The starting design was an 89-residue helical minibinder against a DUF1207 domain-containing protein from Bacteroidota. All structures and binding outcomes here were computed, and none was checked by experiment.

Target sequence: MQRSYILTILFSIVAIVSNANITKDTTVTFFPRTRVFPAIFLDPLECQINGGSYVLSQKNSKESLYSLVNLGFTKPILTQNSNSLLWEFNFGAATFTQFDLIRTKRSGYLAGLVNNDYKISLDLSTQKSNNIFRLRIFHVSSHLGDDYMLRHNDSLPNDKSVNYEQIDFTYLKLKHNNYYYFSIGEIYTKYVFRERLSFQGGGLYSFKNSKPINLFTSINLKFFAENSFAPDIRTAVGLNFKRKAESMVKIWLEYYNGKLPYSTLDYGRVNWLGLAMWVNIF

Starting binder sequence: EIEELAKEVFELMRRSEKGEDISKKEIAEAAKAVFDEIFKLIEELQGDDDDDDDDEYRGKLLKIVVLMVLLHLLIYLLYEQIRKEKERR

A model of the two together, with the target as the first chain:
Amino acid sequence: MQRSYILTILFSIVAIVSNANITKDTTVTFFPRTRVFPAIFLDPLECQINGGSYVLSQKNSKESLYSLVNLGFTKPILTQNSNSLLWEFNFGAATFTQFDLIRTKRSGYLAGLVNNDYKISLDLSTQKSNNIFRLRIFHVSSHLGDDYMLRHNDSLPNDKSVNYEQIDFTYLKLKHNNYYYFSIGEIYTKYVFRERLSFQGGGLYSFKNSKPINLFTSINLKFFAENSFAPDIRTAVGLNFKRKAESMVKIWLEYYNGKLPYSTLDYGRVNWLGLAMWVNIF
Amino acid sequence: EIEELAKEVFELMRRSEKGEDISKKEIAEAAKAVFDEIFKLIEELQGDDDDDDDDEYRGKLLKIVVLMVLLHLLIYLLYEQIRKEKERR
Repeated sequence: MQRSYILTILFSIVAIVSNANITKDTTVTFFPRTRVFPAIFLDPLECQINGGSYVLSQKNSKESLYSLVNLGFTKPILTQNSNSLLWEFNFGAATFTQFDLIRTKRSGYLAGLVNNDYKISLDLSTQKSNNIFRLRIFHVSSHLGDDYMLRHNDSLPNDKSVNYEQIDFTYLKLKHNNYYYFSIGEIYTKYVFRERLSFQGGGLYSFKNSKPINLFTSINLKFFAENSFAPDIRTAVGLNFKRKAESMVKIWLEYYNGKLPYSTLDYGRVNWLGLAMWVNIF
Repeated sequence: EIEELAKEVFELMRRSEKGEDISKKEIAEAAKAVFDEIFKLIEELQGDDDDDDDDEYRGKLLKIVVLMVLLHLLIYLLYEQIRKEKERR
């Protein structure tokens, strides 16, 4: 019921904006090829295609190989341009899958599914000049692997599947494909281990941004109330491969310090270092 | 060519599952072949002289995604081999 009410409000806002902006200079495009709000590629929950392999370490545990395989997209449904004010309605969907390889006490290695998250999202974004604002709602369903649960001897909800919903608001400043952003979010789902309030911030800086191949650096910070707002830090240095001024492939070296970002469950903090790739198909 | 690379990687995975040792040289050669194909596809995409080939563009990007999956498998094999060697000392 609350979810339906929020979706109704979001659709109503889109409808009101669309009707209120019908003027001589109004252009409406359905299913445009490019987005107004850029992909925040270093956000672990961005609906996009990427993957990476990492050496993961955690206090009092052996190192393991940790792999991400993320398959998703975020596509604009409708873009409206009126008097230099852009509005865009987007839909996103993704699956986020993590695997590990860890040495067992029985002198072997155990490879297994750590966790699988499914996400759907809707957002309404608006841009004026270099300033972009996004109001987003999304749903995440988390499902821990059986072997991972047994190895950690943790207590979980009866059905291994934990759901939550979030509403968030993001400000992003975009200049020549560089950006920085700040978000505030609220989880409104009952019966999850997550707490309500979270923040996110970060940015992307590209060197020699006019070249078809350029060096970039990026950082993403997340702050969750359940962690007393201790920062979860993700950093990247890598190469951006562009076609017609659009990023099509990124390859980067990544460092992470924080809680595992793909589950609703409380884990200790980890570090990882590895290589990742992002591909812009959709 | 991607089919040939995939068959090679899956054969290495099969041999590993059966307990055969996979040399680091075999893994490195397979990884180099996969990387060479990825960068070949990137160069083709950047040197494109025709915008009418949207299906070809997306098809090449999808091939890169498949090659990325093959790299995950090769990195898994390499990590496993390195850990085996550490245990032998």

The binder lay across the target's strands. From its second helix, I38, F39 and I42 met the target's M277, I251 and F241. An aspartate-rich loop then passed the target's R243 and K244. The long third helix ran from the target's I281 and V279, over G51 and G52, to L65, L101 and Y109.

Each mutant carried one substitution in the binder and was compared with the reference, the best design up to that point.

## L61K

L61, in the third helix, rested against the target's M248, V279 and I281. With lysine there, the binder was less likely to bind, by the model. K61 hydrogen-bonded to the backbone of the target's N280 and F282 and still touched I281, but left M248 and V279. The polar bonds probably did not repay the lost hydrophobic cover.

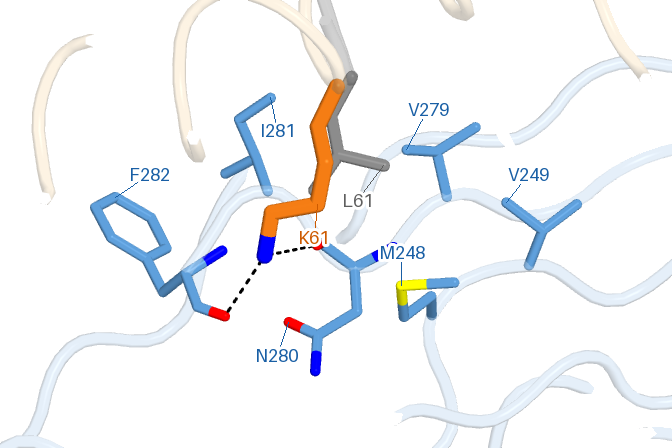
L61K, with the old side chain in gray, the new one in orange and target residues, including M248, V279 and I281, in blue. Throughout, dashed lines are the polar contacts of just the one model drawn; the discussion ignores those that don't recur across predictions.

## L45V

In the second helix, L45 touched the target's M248 and made a backbone hydrogen bond to R243. Valine was predicted to be harmless but brought no gain, so leucine stayed. V45 kept both interactions, suggesting that a smaller aliphatic side chain was enough.

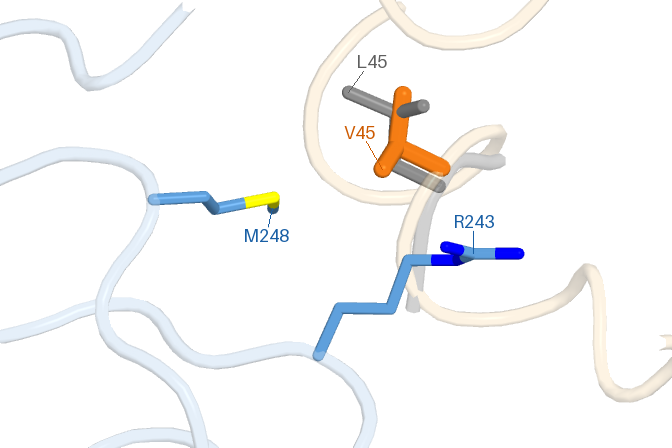
L45V beside the target's R243 and M248.

## D50E

The loop residue D50 only grazed the target's R243. Lengthening it to glutamate left the prediction about level, and the reference stood. E50 leaned on the target's K244, while the binder's D51 lost its salt bridge to that lysine, so one contact may simply have replaced another.

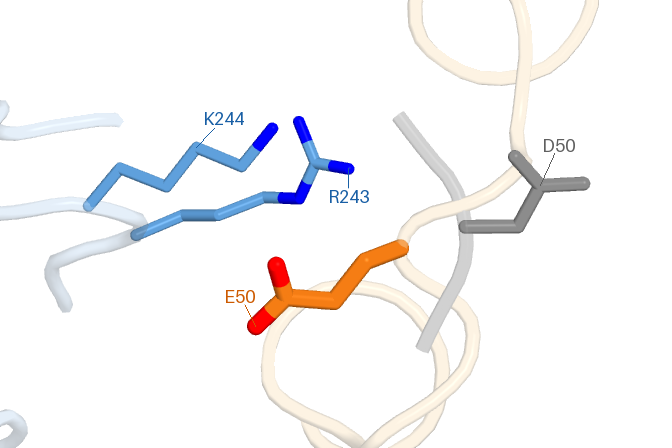
D50E with the target's R243 and K244.

## I75Y

I75, far along the third helix, lay against the target's S53 and L65. Tyrosine was disfavored by the calculation. Y75 kept S53 but lost L65, and the binder's R83 came close to the like-charged R103 of the target. The larger ring may have shifted this end of the helix into a poorer fit.

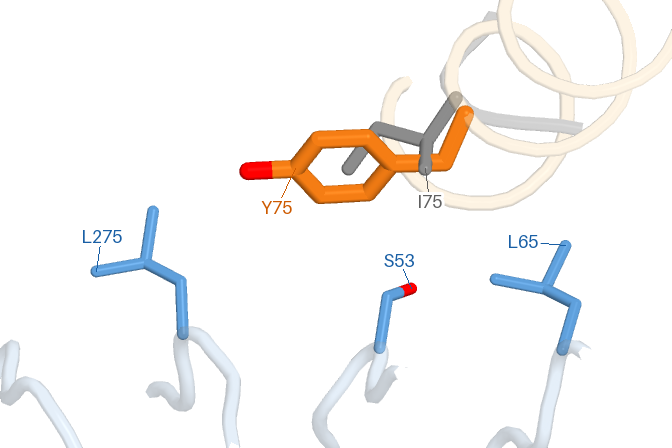
I75Y near the target's S53, L65 and L275.

## R58G

R58, early in the third helix, hydrogen-bonded to the backbone of the target's I281. Glycine gave a predicted loss. G58 had no lasting contact with the target, and the binder's V65 and M68 slipped from the target's I49 and G51. Both the missing anchor and glycine's weak tendency to form helices could have contributed.

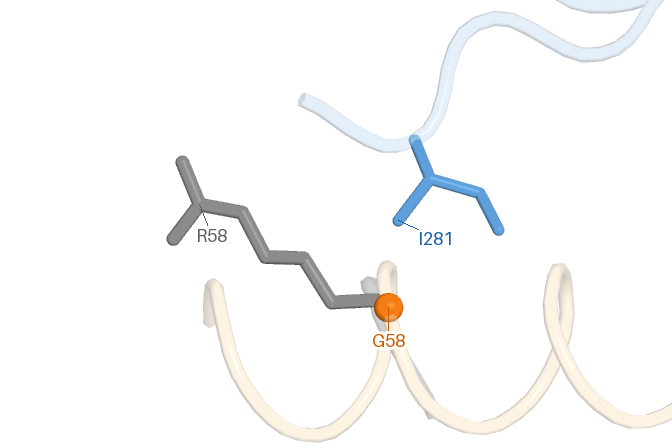
R58G next to the target's I281.

## I64Y

In the middle of the third helix, I64 only brushed the target's V249, M277 and V279. Tyrosine was predicted to be harmful. Y64 did press against those same residues, but the binder's V65 lost its hold on the target's I49 and V279, and D51 lost its salt bridge to K244. The ring probably made its own contacts by displacing a well-seated neighbor.

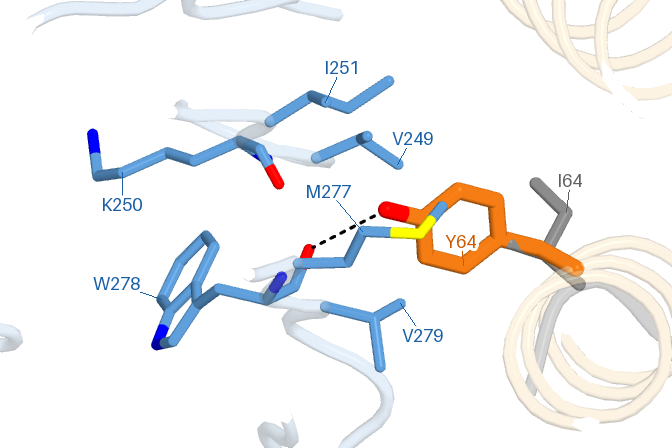
I64Y among target residues including V249, M277 and V279.

## V65S

The binder's V65 nestled against the target's I49 and V279. The serine mutant was less likely to bind, according to the model. S65 scarcely reached either residue, and farther along the helix H72 traded a hydrogen bond with the target's L68 backbone for one with S53. A small hydroxyl side chain presumably left this hydrophobic patch underfilled.

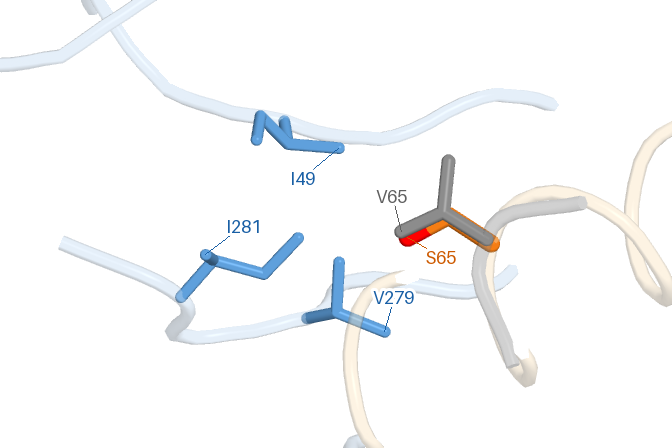
V65S with the target's I49, V279 and I281.

## D48L

D48, at the start of the acidic loop, had only a glancing contact with the target's R243. Leucine produced a predicted gain, and this mutant became the reference. The binder's L48 and D49 both made backbone hydrogen bonds to R243, D50 took over the K244 salt bridge from D51, and Y57 gained contact with the target's M248.

Leucine itself found no steady hydrophobic partner. The benefit more likely came from a change in loop shape, perhaps eased by removing a charge from a run of mutually repelling aspartates.

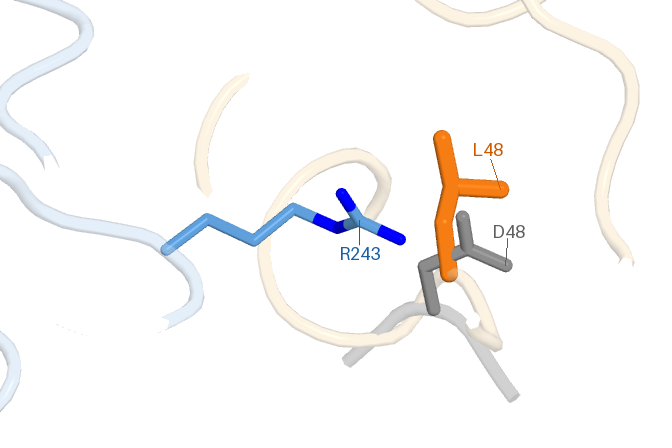
D48L beside the target's R243.

## L45F

In the new reference, L45 still touched the target's M248 and bonded through its backbone to R243. The calculation disfavored phenylalanine. F45 kept these interactions and also pressed on R243 and V249, while the binder's M68 lost contact with the target's G51. Since valine had been tolerated, excess bulk was a plausible cause, though the contacts did not establish it.

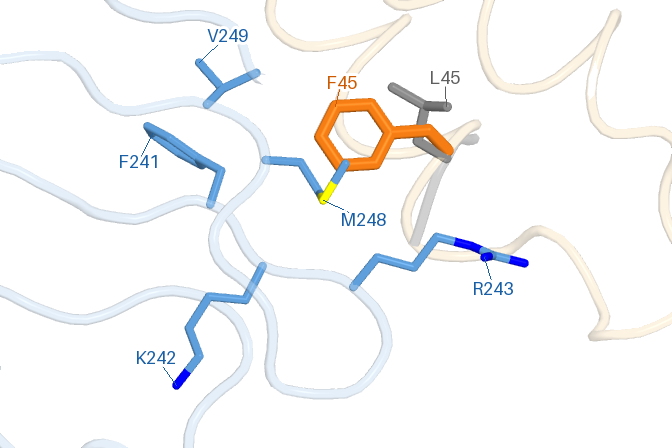
L45F near target residues including R243, M248 and V249.

## D49Y

The binder's D49 met the target's R243 through a backbone hydrogen bond. Tyrosine made no real difference to the prediction and was not retained. Y49 made the same bond, as might be expected of an interaction that did not use the side chain.

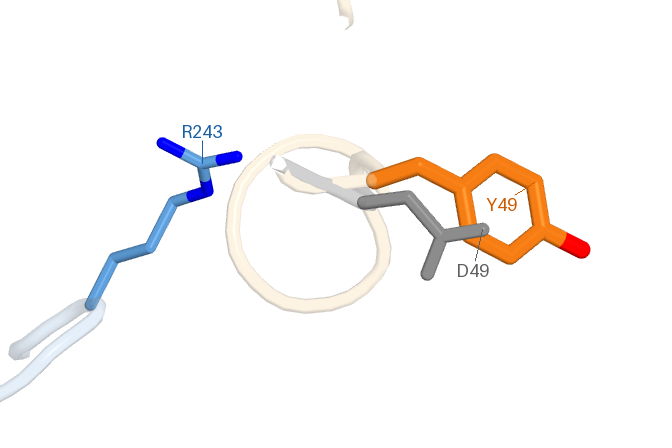
D49Y with the target's R243.

## H72Q

H72, in the third helix, sat against the target's G51 and V69 and hydrogen-bonded to the backbone of G52 and L68. Glutamine was predicted to be helpful, and the reference now carried D48L/H72Q. Q72 kept the backbone bonds without the ring's packing, while the binder's Y76 regained the target's L65 and Y79 reached V55.

Glycines leave a strand's backbone accessible. A flexible amide may have satisfied it more comfortably than a rigid ring, letting the nearby tyrosines settle.

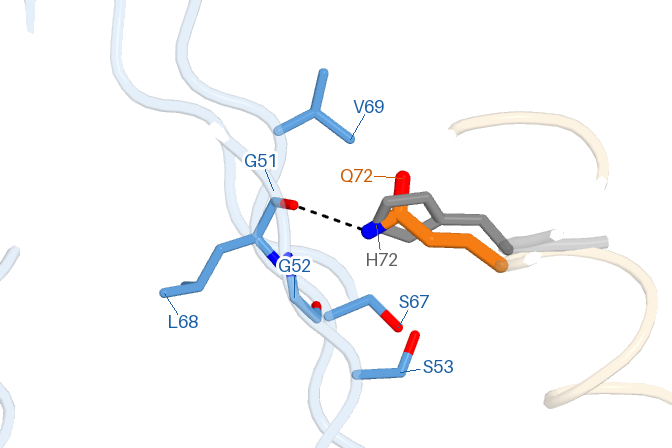
H72Q over target residues including G51, G52, L68 and V69.

## L48W

L48 held the target's R243 through its backbone. Tryptophan was about neutral in the calculation, so leucine remained. W48 kept the bond and also lay against R243, but the binder's L45 lost its own backbone bond to that arginine. With two such different hydrophobic residues faring alike, the earlier gain may have owed more to removing aspartate than to leucine's shape.

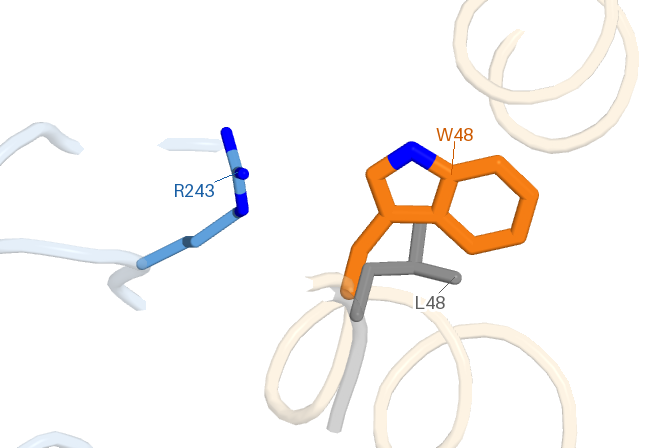
L48W beside the target's R243.

## D54E

At the start of the third helix, D54 formed a salt bridge with the target's R33. Glutamate was predicted to be harmless, with no advantage, and was not carried forward. E54 preserved the bridge, suggesting that the arginine could adapt to either length of acid.

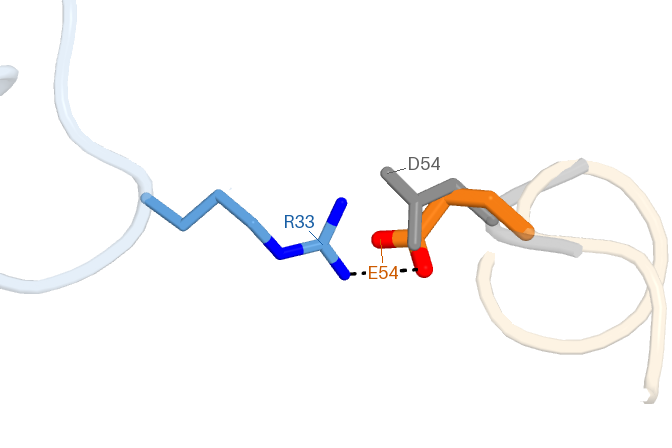
D54E with the target's R33.

## I22L

I22, in the loop after the first helix, had no persistent contact with the target. The leucine mutant was about as likely to bind, by the model, and the reference was unchanged. L22 also stayed clear of the target, so this conservative substitution probably had little to act on.

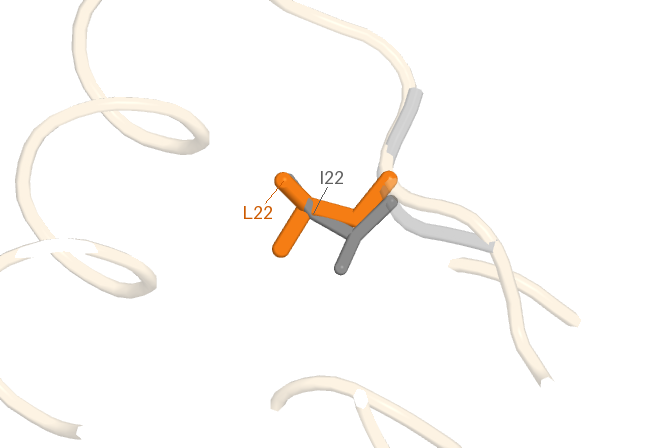
I22L, with no target residue near enough to be drawn.

## K18R

K18, in the first helix, likewise lay away from the interface. Arginine brought neither a predicted gain nor a loss, and lysine was kept. R18 made no regular contact with the target, and conserving the charge presumably left the binder's surface much as it was.

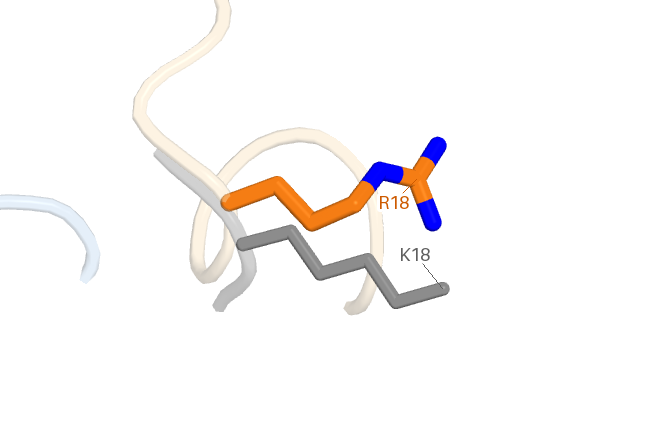
K18R, with no target residue within range to be shown.

## The best design and the target's preferences

The best design was D48L/H72Q. It had a confidently modelled interface and was far more likely to bind than the starting design, by the model.

Final binder sequence: EIEELAKEVFELMRRSEKGEDISKKEIAEAAKAVFDEIFKLIEELQGLDDDDDDDEYRGKLLKIVVLMVLLQLLIYLLYEQIRKEKERR

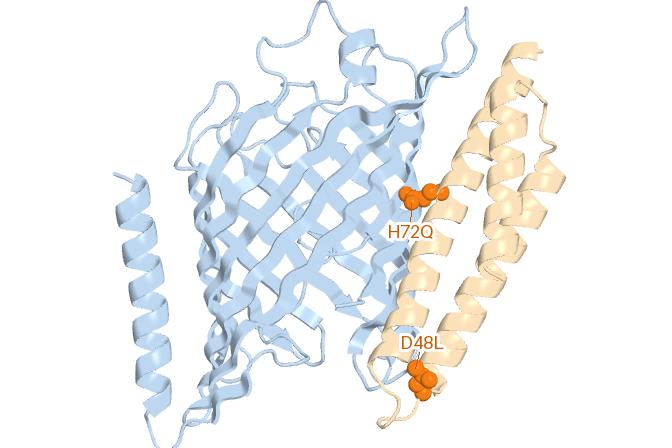
The final complex, with the target in pale blue, the binder in pale orange and the substituted side chains, L48 and Q72, as orange spheres.

The predictions favored aliphatic side chains along the third helix: leucine at 61 for the target's V279 and I281, valine at 65 for I49 and V279, and isoleucine at 64 and 75. They also favored arginine over glycine at 58, and glutamine over histidine at 72, where the target offered the backbone of G52 and L68. The binder's I38, F39, I42, M68, Y76 and Y79 supplied further packing, and Q46 and E87 polar contacts, but none of these was varied.

Around the target's R243, the calculation favored a hydrophobic residue over aspartate at binder position 48, with the loop bonding through its backbone. Leucine or valine served at 45, and either acid served at 54, opposite the target's R33.

The substitutions to avoid, on these predictions, were those that put a charged or small polar group on the hydrophobic patch, at 61 and 65, glycine at 58, or an aromatic ring at 45, 64 or 75. Added contact at one position was no guarantee of a predicted gain when other residues lost their seating.